# Mutating a minibinder against UPF0122 protein HMPREF0993_02496

The target is UPF0122 protein HMPREF0993_02496, from Eubacteriales.

Target sequence: MNEILEQALLYDFYGELLTKHQKEIYEQFVLEDLSLGEIAKEAGISRQGVHDLIKRCNQTLKDYEDKLQLVAKFVAVKDKVKQIDDLLDGYQESDIHDIIEKIRRISGEIIEEL

Starting binder: MTEVERALLAVRANREAVAFLKIREGLYKARGEDDAAEILGEIVRLNEEKGRRLRREAREAIRRAQ

Folding the sequences together gives this model.
């Protein structure tokens, strides 16, 4: 998973645990795709100050993820749902029993991942 | 991406996150993992508050686009 996508997912689950100032800066970086220089100019602080704030936000979000694993489990469940969708999109009539058994197995994996 | 599209995507992302958080909270409660369940409960409440704000902001963005 690329770093920006991971940061966006971390923010989706844990972002409300950041301070208001942290949220404003982090959203510009992750969701609005602004560069550090653009954020620094708009916020009226140095580029290094923005970098340091984002680094602290990343660490805070990752500390919660280390404990709760919400992003990891969410992604795993969505991957398994996609596997089911792919099986349903690509099957032929002669494969129905095999497809059903695969879906039963994936469904069990989703339950264990929750 | 327009302001309206961005606002609606944020509402959807928040709704998905809240649904998943509630599932996890319920599982931790059922397993007796009280510390994790308490943290998750706080995160759920905060994200439900965010959801109310995001829906209001989306409504306002739609009005501005009309």
């Amino acid at each position: 998973m690329n770093e920006i996508l991971e940061q966006a997912l971390l923010y989706d689950f844990y972002g409300e645990l950041l301070t208001k100032h942290q949220k404003e800066i982090y959203e510009q970086f992750v969701l609005e795709d602004l560069s550090l220089g653009e954020i620094a100019k708009e916020a009226g602080i140095s580029r290094q100050g923005v970098h340091d704030l984002i680094k602290r936000c990343n660490q805070t979000l990752k500390d919660y993820e280390d404990k709760l694993q919400l992003v990891a489990k969410f992604v795993a469940v969505k991957d398994k749902v996609k596997q089911i969708d792919d099986l349903l999109d690509g099957y032929q009539e002669s494969d129905i029993h095999d497809i059903i058994e695969k879906i039963r197995r994936i469904s069990g994996e989703i339950i264990e991942e929750l | 991406m327009t302001e309206v599209e961005r606002a609606l995507l944020a509402v959807r992302a928040n709704r998905e996150a809240v649904a998943f958080l509630k599932i996890r909270e319920g599982l931790y409660k059922a397993r007796g993992e009280d510390d994790a369940a308490e943290i998750l409960g706080e995160i759920v409440r905060l994200n439900e508050e965010k959801g109310r704000r995001l829906r209001r902001e989306a409504r306002e963005a739609i009005r501005r686009a009309q």

Every structure and binding effect described here is predicted by computation, not measured.

## Leu27 to Phe and Tyr28 to Arg

Is mutating the binder's Leu27 to Phe and Tyr28 to Arg harmful or helpful? Harmful, by prediction. Originally these first-helix residues rest against target Leu114 and graze target Leu68, respectively. The candidate cannot be placed reliably on the target, so its contacts are unknown. The starting binder remains the parent, the best design so far.

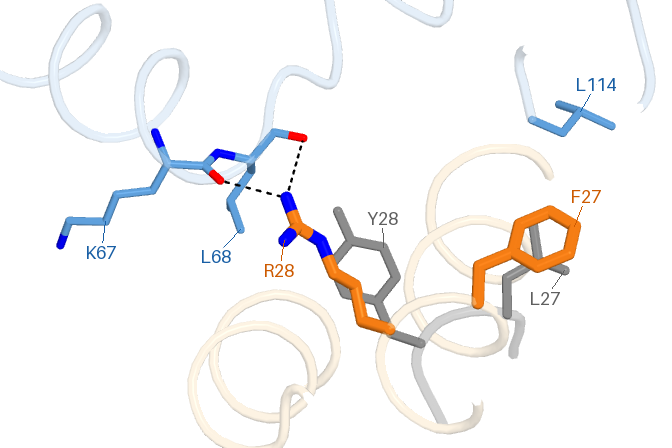
Leu27 to Phe and Tyr28 to Arg, old side chains gray and new orange, with target Lys67, Leu68 and Leu114 in blue. These views use one predicted model apiece and draw its polar contacts as dashes; some don't hold up in repeat predictions, and the text doesn't count them.

## Ala13 to Asn

How does binding shift, if at all, with Ala13 to Asn? Predicted binding shifts sharply upward, and this candidate becomes the parent. Both side chains only brush target Asp12 from the first helix, so the contacts do not explain the gain.

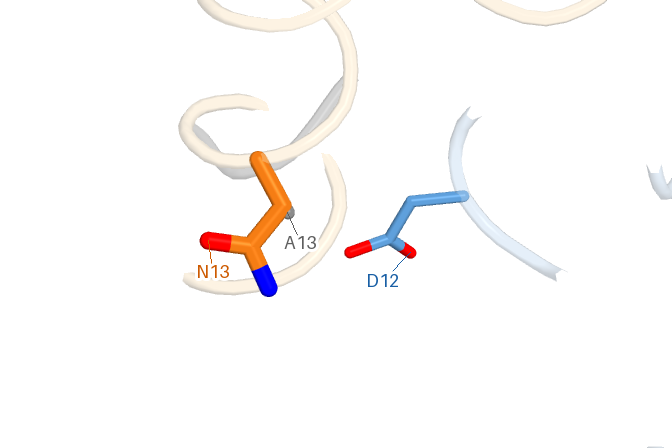
Ala13 to Asn, with target Asp12.

## Lys50 to Arg

Lys50 to Arg would impair recognition of the target: true? True, as modelled. On the second helix, lysine lies against target Glu16. Arginine also reaches target Tyr11, but binder Phe20 loses target Leu70 and binder Ile43 loses target Tyr14. The broader charged group may disturb hydrophobic packing elsewhere.

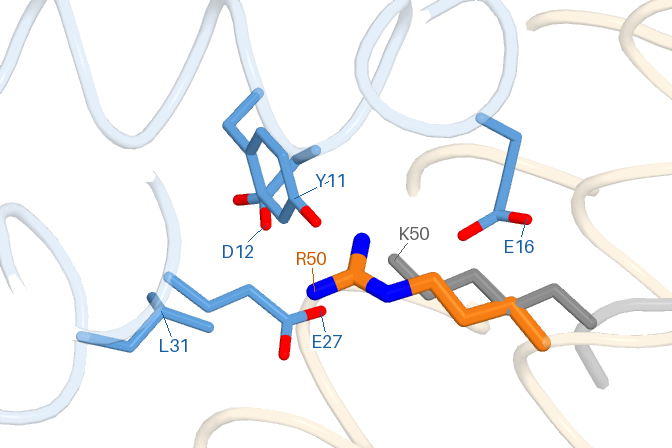
Lys50 to Arg, with target Tyr11, Asp12 and Glu16.

## Arg31 to Val

Does Arg31 to Val hurt or help? Neither, the prediction suggests, so arginine stays. It just skims target Leu114 from the first helix, while valine makes no lasting contact, so there is apparently little to lose.

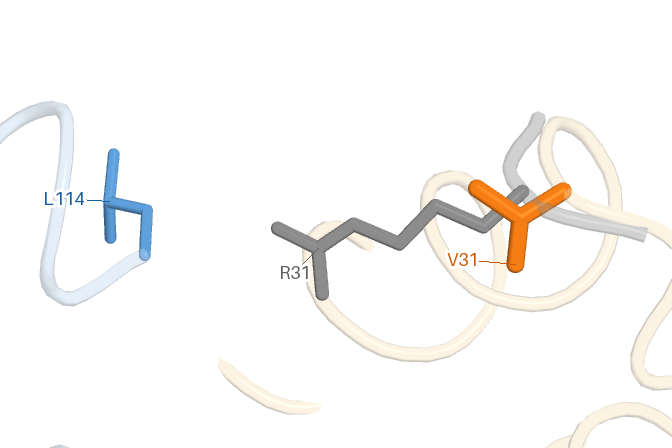
Arg31 to Val, with target Leu114.

## Leu27 to Arg and Gly51 to Ala

Which way does binding move with Leu27 to Arg and Gly51 to Ala? Steeply downward, in the model. Arg27 keeps leucine's contact with target Leu114 and adds hydrogen bonds to the target backbone at Ile111, Glu112 and Leu114. Position 51 has no steady contact either way.

Other contacts appear, including a salt bridge from binder Lys50 to target Glu16. However, binder Ala17 and Leu21 leave target Phe13, and binder Glu16 loses its salt bridge to target Lys78. These losses may outweigh the gains, though neither mutation can be singled out.

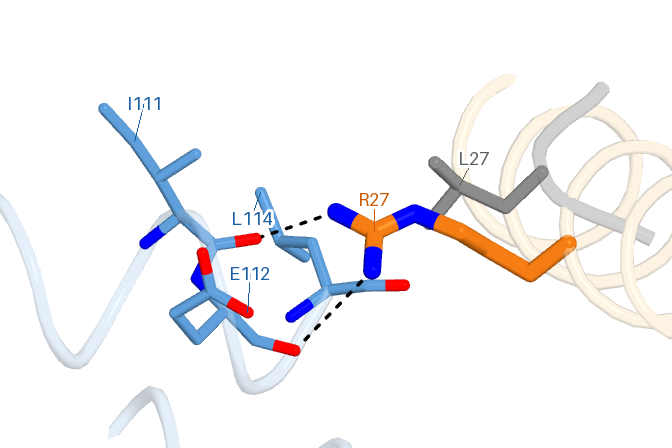
Leu27 to Arg, with target Ile111, Glu112 and Leu114.

## Asn47 to Lys and Lys50 to Asn

Is it true that Asn47 to Lys with Lys50 to Asn would impair recognition? Yes, predicted recognition suffers greatly. In the parent, Asn47 hydrogen-bonds to the backbone of target Phe13, and Lys50 meets target Glu16. The swap might disrupt both, but it yields no trustworthy arrangement to inspect.

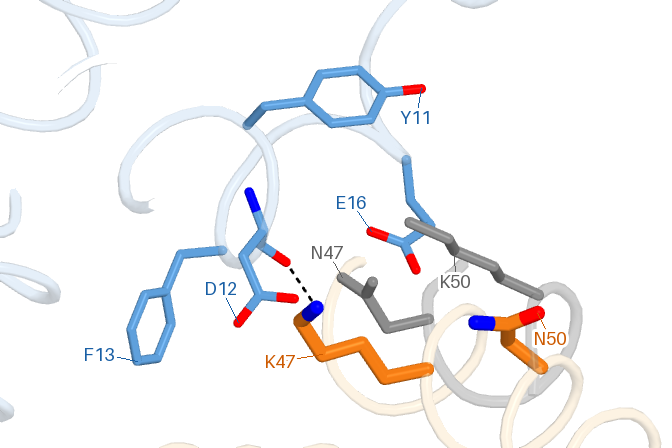
Asn47 to Lys and Lys50 to Asn, with target Phe13 and Glu16.

## Leu40 to Thr

Is Leu40 to Thr harmful or helpful? Very helpful, by prediction, making this the new parent. Leucine, on the second helix, presses against target Leu68 and Leu70, whereas threonine merely grazes Leu68. Binder Phe20 loses target Leu70, but binder Tyr28 now settles against target Leu68 and hydrogen-bonds to its backbone. The smaller side chain may make room for the tyrosine.

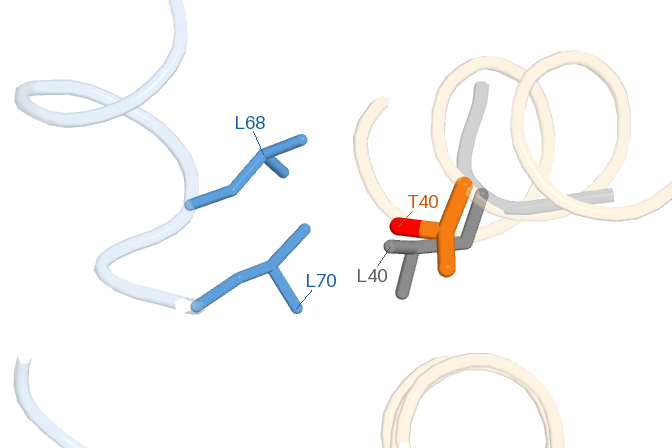
Leu40 to Thr, with target Leu68 and Leu70.

## Glu16 to Ala and Thr40 to Ala

How does binding respond to the binder mutations Glu16 to Ala and Thr40 to Ala? It is expected to drop sharply. Binder Glu16 lies against target Phe74 and pairs with the positive charge of target Lys78, while Thr40 brushes target Leu68. Neither alanine holds a contact. The lost salt bridge is a plausible cause, but the mutations are not tested separately.

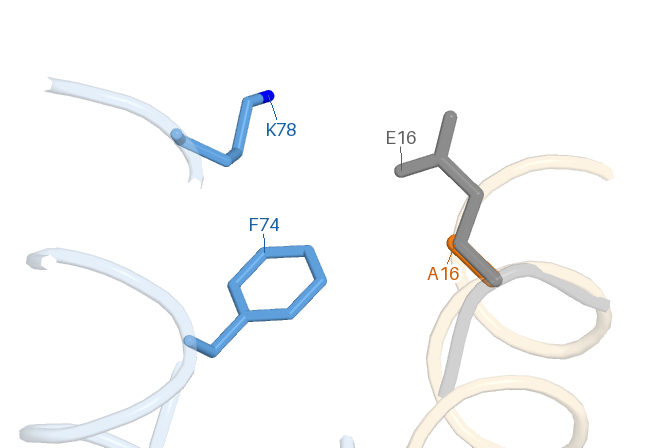
Binder Glu16 to Ala, with target Phe74 and Lys78.

## Ala17 to Gln

Ala17 to Gln would impair recognition: true? True, and severely so in the model. Alanine sits against target Phe13. Glutamine keeps that contact, reaches target Asp12 and hydrogen-bonds to its backbone. Although binder Ile39 gains target Leu68, binder Glu16 loses target Phe74, and binder Asn47 loses its bond to Phe13. This first-helix site probably has little spare room.

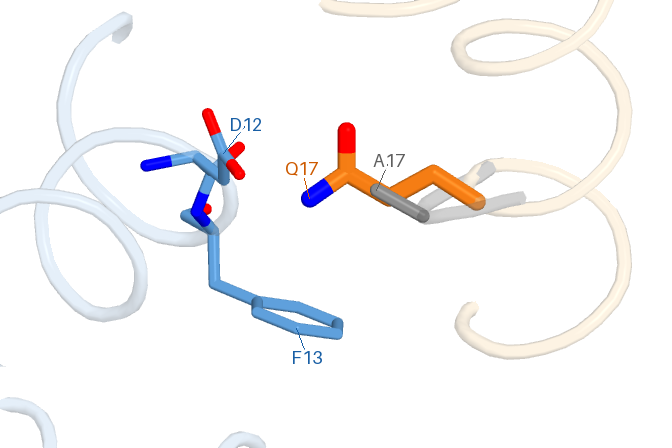
Ala17 to Gln, with target Asp12 and Phe13.

## Ile23 to Thr and Ile39 to Phe

Do Ile23 to Thr and Ile39 to Phe hurt or help? They hurt predicted binding. Position 23 touches target Leu114 either way, and Phe39 adds target Leu68 to isoleucine's contact with target Tyr64. Binder Glu16, however, slips off target Phe74. Either added polarity at 23 or added bulk at 39 could be responsible.

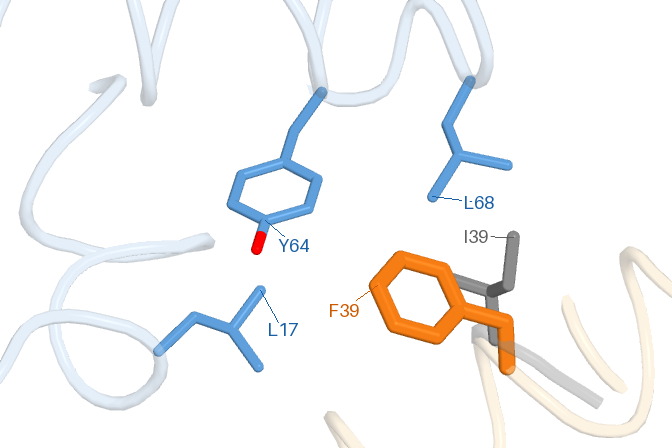
Ile39 to Phe, with target Leu17, Tyr64 and Leu68.

## Arg31 to Tyr

Does binding shift with Arg31 to Tyr? Computed binding stays about level, and the parent is kept. The aromatic ring finds no steady partner to replace arginine's glancing contact with target Leu114, which again seems dispensable.

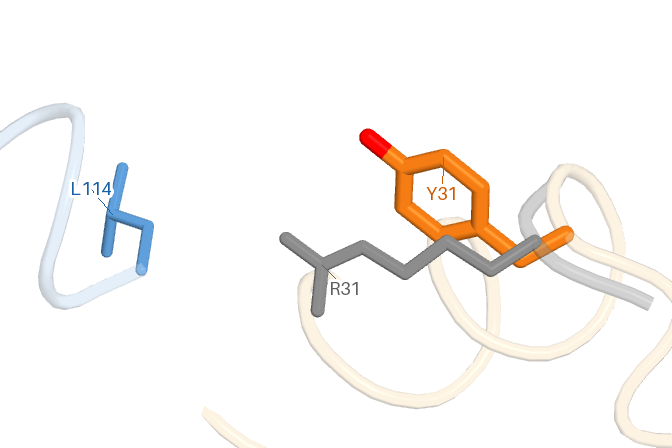
Arg31 to Tyr, with target Leu114.

## Arg31 to Trp and Ile39 to Met

Would Arg31 to Trp with Ile39 to Met impair recognition? No, predicted recognition holds steady, and neither is carried forward. Tryptophan, like arginine, only skims target Leu114. Flexible methionine keeps target Tyr64 and adds target Lys67 and Leu68, while binder Leu46 gains target Leu17. The extra contacts bring no evident benefit.

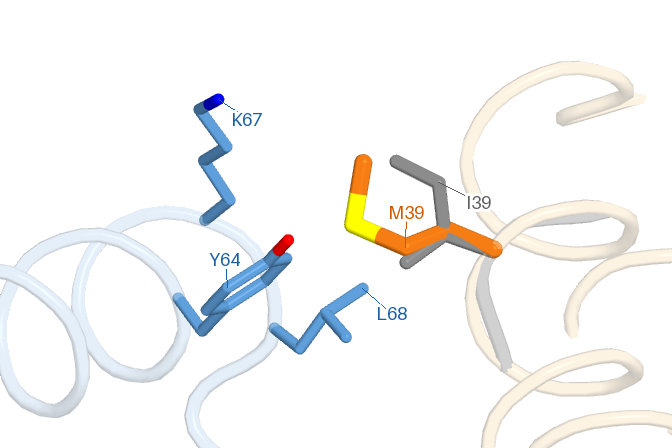
Ile39 to Met, with target Tyr64, Lys67 and Leu68.

## Ala17 to Val and Phe20 to Leu

Is Ala17 to Val with Phe20 to Leu harmful or helpful? Very harmful, by prediction. Valine adds target Asp12 to alanine's contact with target Phe13. Binder Phe20 spans target Phe13, Lys73, Phe74 and Leu114, but leucine retains only the phenylalanines. Binder Leu21, Leu27 and Tyr28 also lose contacts, suggesting that the pair unsettles the first helix.

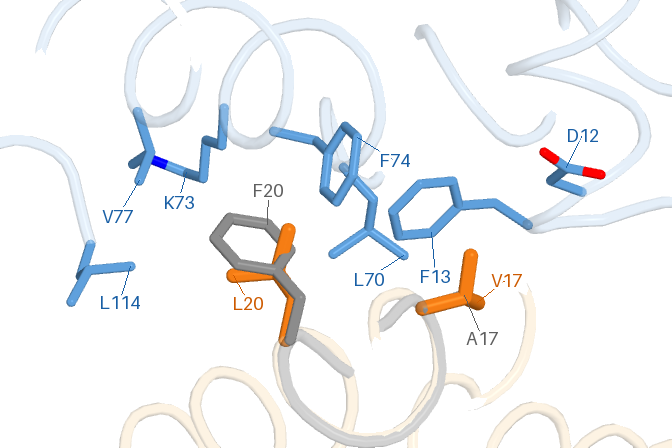
Ala17 to Val and Phe20 to Leu, with target Asp12, Phe13, Lys73, Phe74 and Leu114.

## Phe20 to Leu

How does binding shift with Phe20 to Leu alone? Modelled binding falls steeply. Leucine reaches target Phe13, Lys73 and Phe74 but loses Leu114. This mutation does damage without Val17, probably because a broad aromatic ring fills the site and meets the target's rings better than a branched chain does.

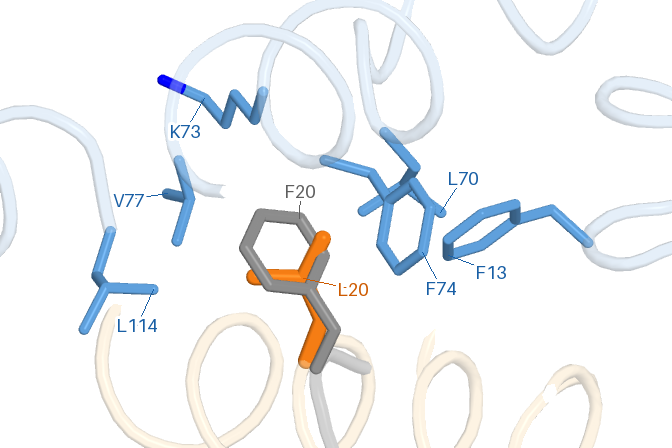
Phe20 to Leu, with target Phe13, Lys73, Phe74 and Leu114.

## Leu21 to Thr and Arg24 to Met

Leu21 to Thr with Arg24 to Met would impair recognition: true? Not true; recognition is predicted to improve, and this candidate becomes the parent. Leu21 rests on target Phe13 and Leu70, which threonine only brushes. Arg24 lies against target Leu70 and Lys73 and hydrogen-bonds to the backbone of target Leu114, but puts its positive charge near that of Lys73.

Methionine keeps the packing without the bond or the charge. Packing against target Leu68 also passes from binder Tyr28 to Ile39. Relief of repulsion may explain the gain, though neither mutation is tested alone.

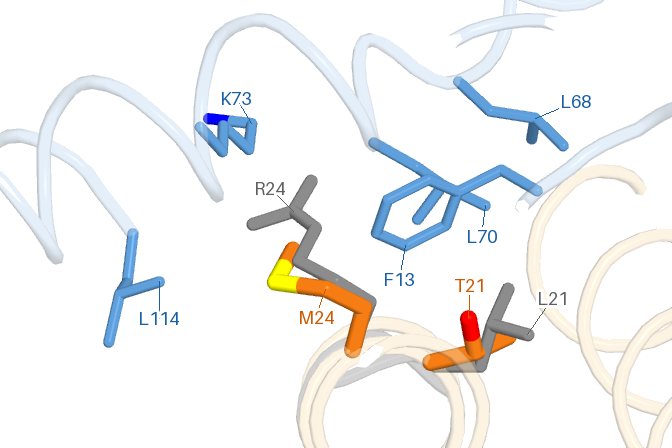
Leu21 to Thr and Arg24 to Met, with target Phe13, Leu70, Lys73 and Leu114.

## Asn47 to Ile

Does Asn47 to Ile hurt or help? Neither, as computed, so asparagine stays. Isoleucine gives up the hydrogen bond to the backbone of target Phe13 and lightly touches target Asp12, Phe13 and Glu16. Binder Arg53 also approaches the like-charged target Lys23. The bond appears not to be essential.

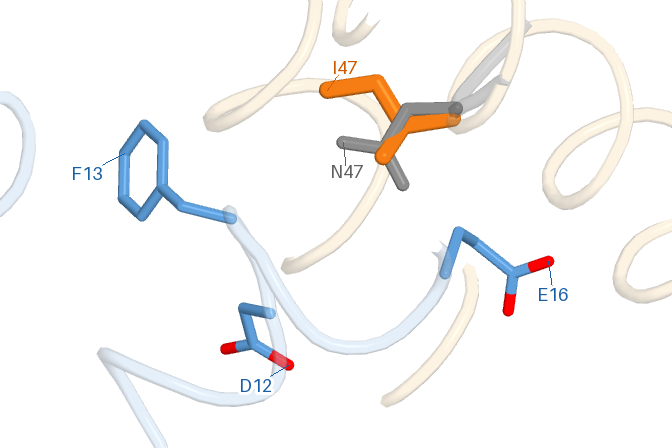
Asn47 to Ile, with target Asp12, Phe13 and Glu16.

## Gly26 to Arg and Tyr28 to Ala

How does binding shift with Gly26 to Arg and Tyr28 to Ala? Predicted binding hardly moves, and the parent stands. Neither residue at 26 engages the target. Ala28 loses tyrosine's hydrogen bond to the backbone of target Leu68, and binder Ile39 also leaves Leu68. These contacts may matter little here, or replacing glycine may compensate by steadying the helix.

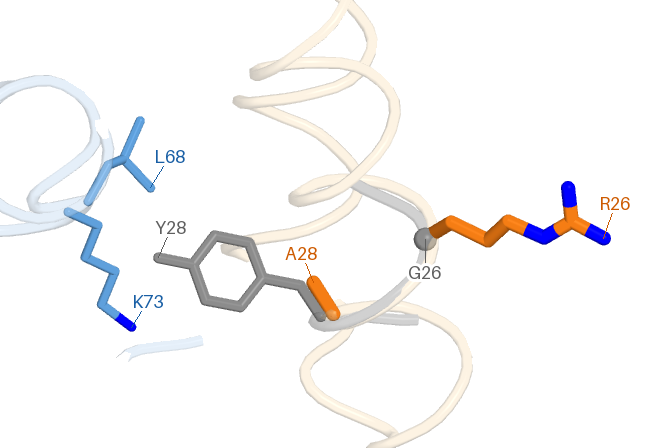
Gly26 to Arg and Tyr28 to Ala, with target Leu68 and Lys73.

## What this target wants from a binder

The best design carries Ala13 to Asn, Leu21 to Thr, Arg24 to Met and Leu40 to Thr. It is predicted to bind far better than the start, with a confidently modelled interface.

Final binder: MTEVERALLAVRNNREAVAFTKIMEGLYKARGEDDAAEITGEIVRLNEEKGRRLRREAREAIRRAQ

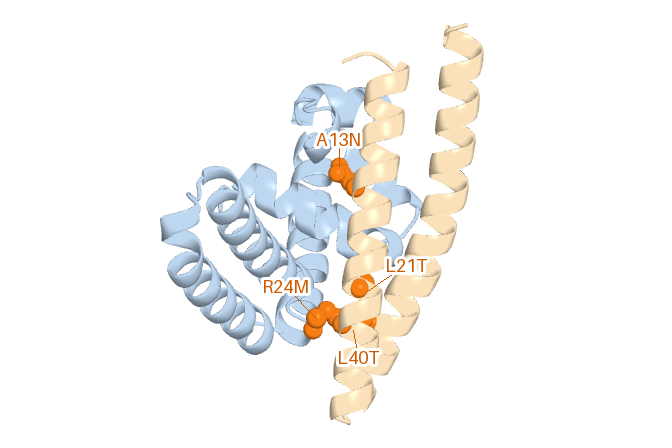
The final complex, target pale blue and binder pale orange, with side chains that differ from the start as orange spheres.

On the binder's first helix, the predictions favor aromatic Phe20 among target Phe13, Lys73, Phe74, Val77 and Leu114, and small Ala17 against target Phe13. Asn13 is strongly favored, for no visible reason. Paired mutations suggest, less certainly, an acid at 16 facing target Lys78, neutral Met24 beside target Lys73 together with Thr21, and leucine at 27 against target Leu114.

On the second helix, they favor threonine over leucine at 40, and lysine over arginine at 50 beside target Glu16. Binder Ile39, Ile43 and Leu46 provide hydrophobic cover for target Tyr14, Leu17, Tyr64 and Leu68.

Binder position 31 tolerates varied side chains, and 47 accepts isoleucine. The predictions argue against bulk at 17, leucine at 20, swapping Asn47 with Lys50, and gaining hydrogen bonds at the expense of contacts around target Phe13, Phe74 and Lys78.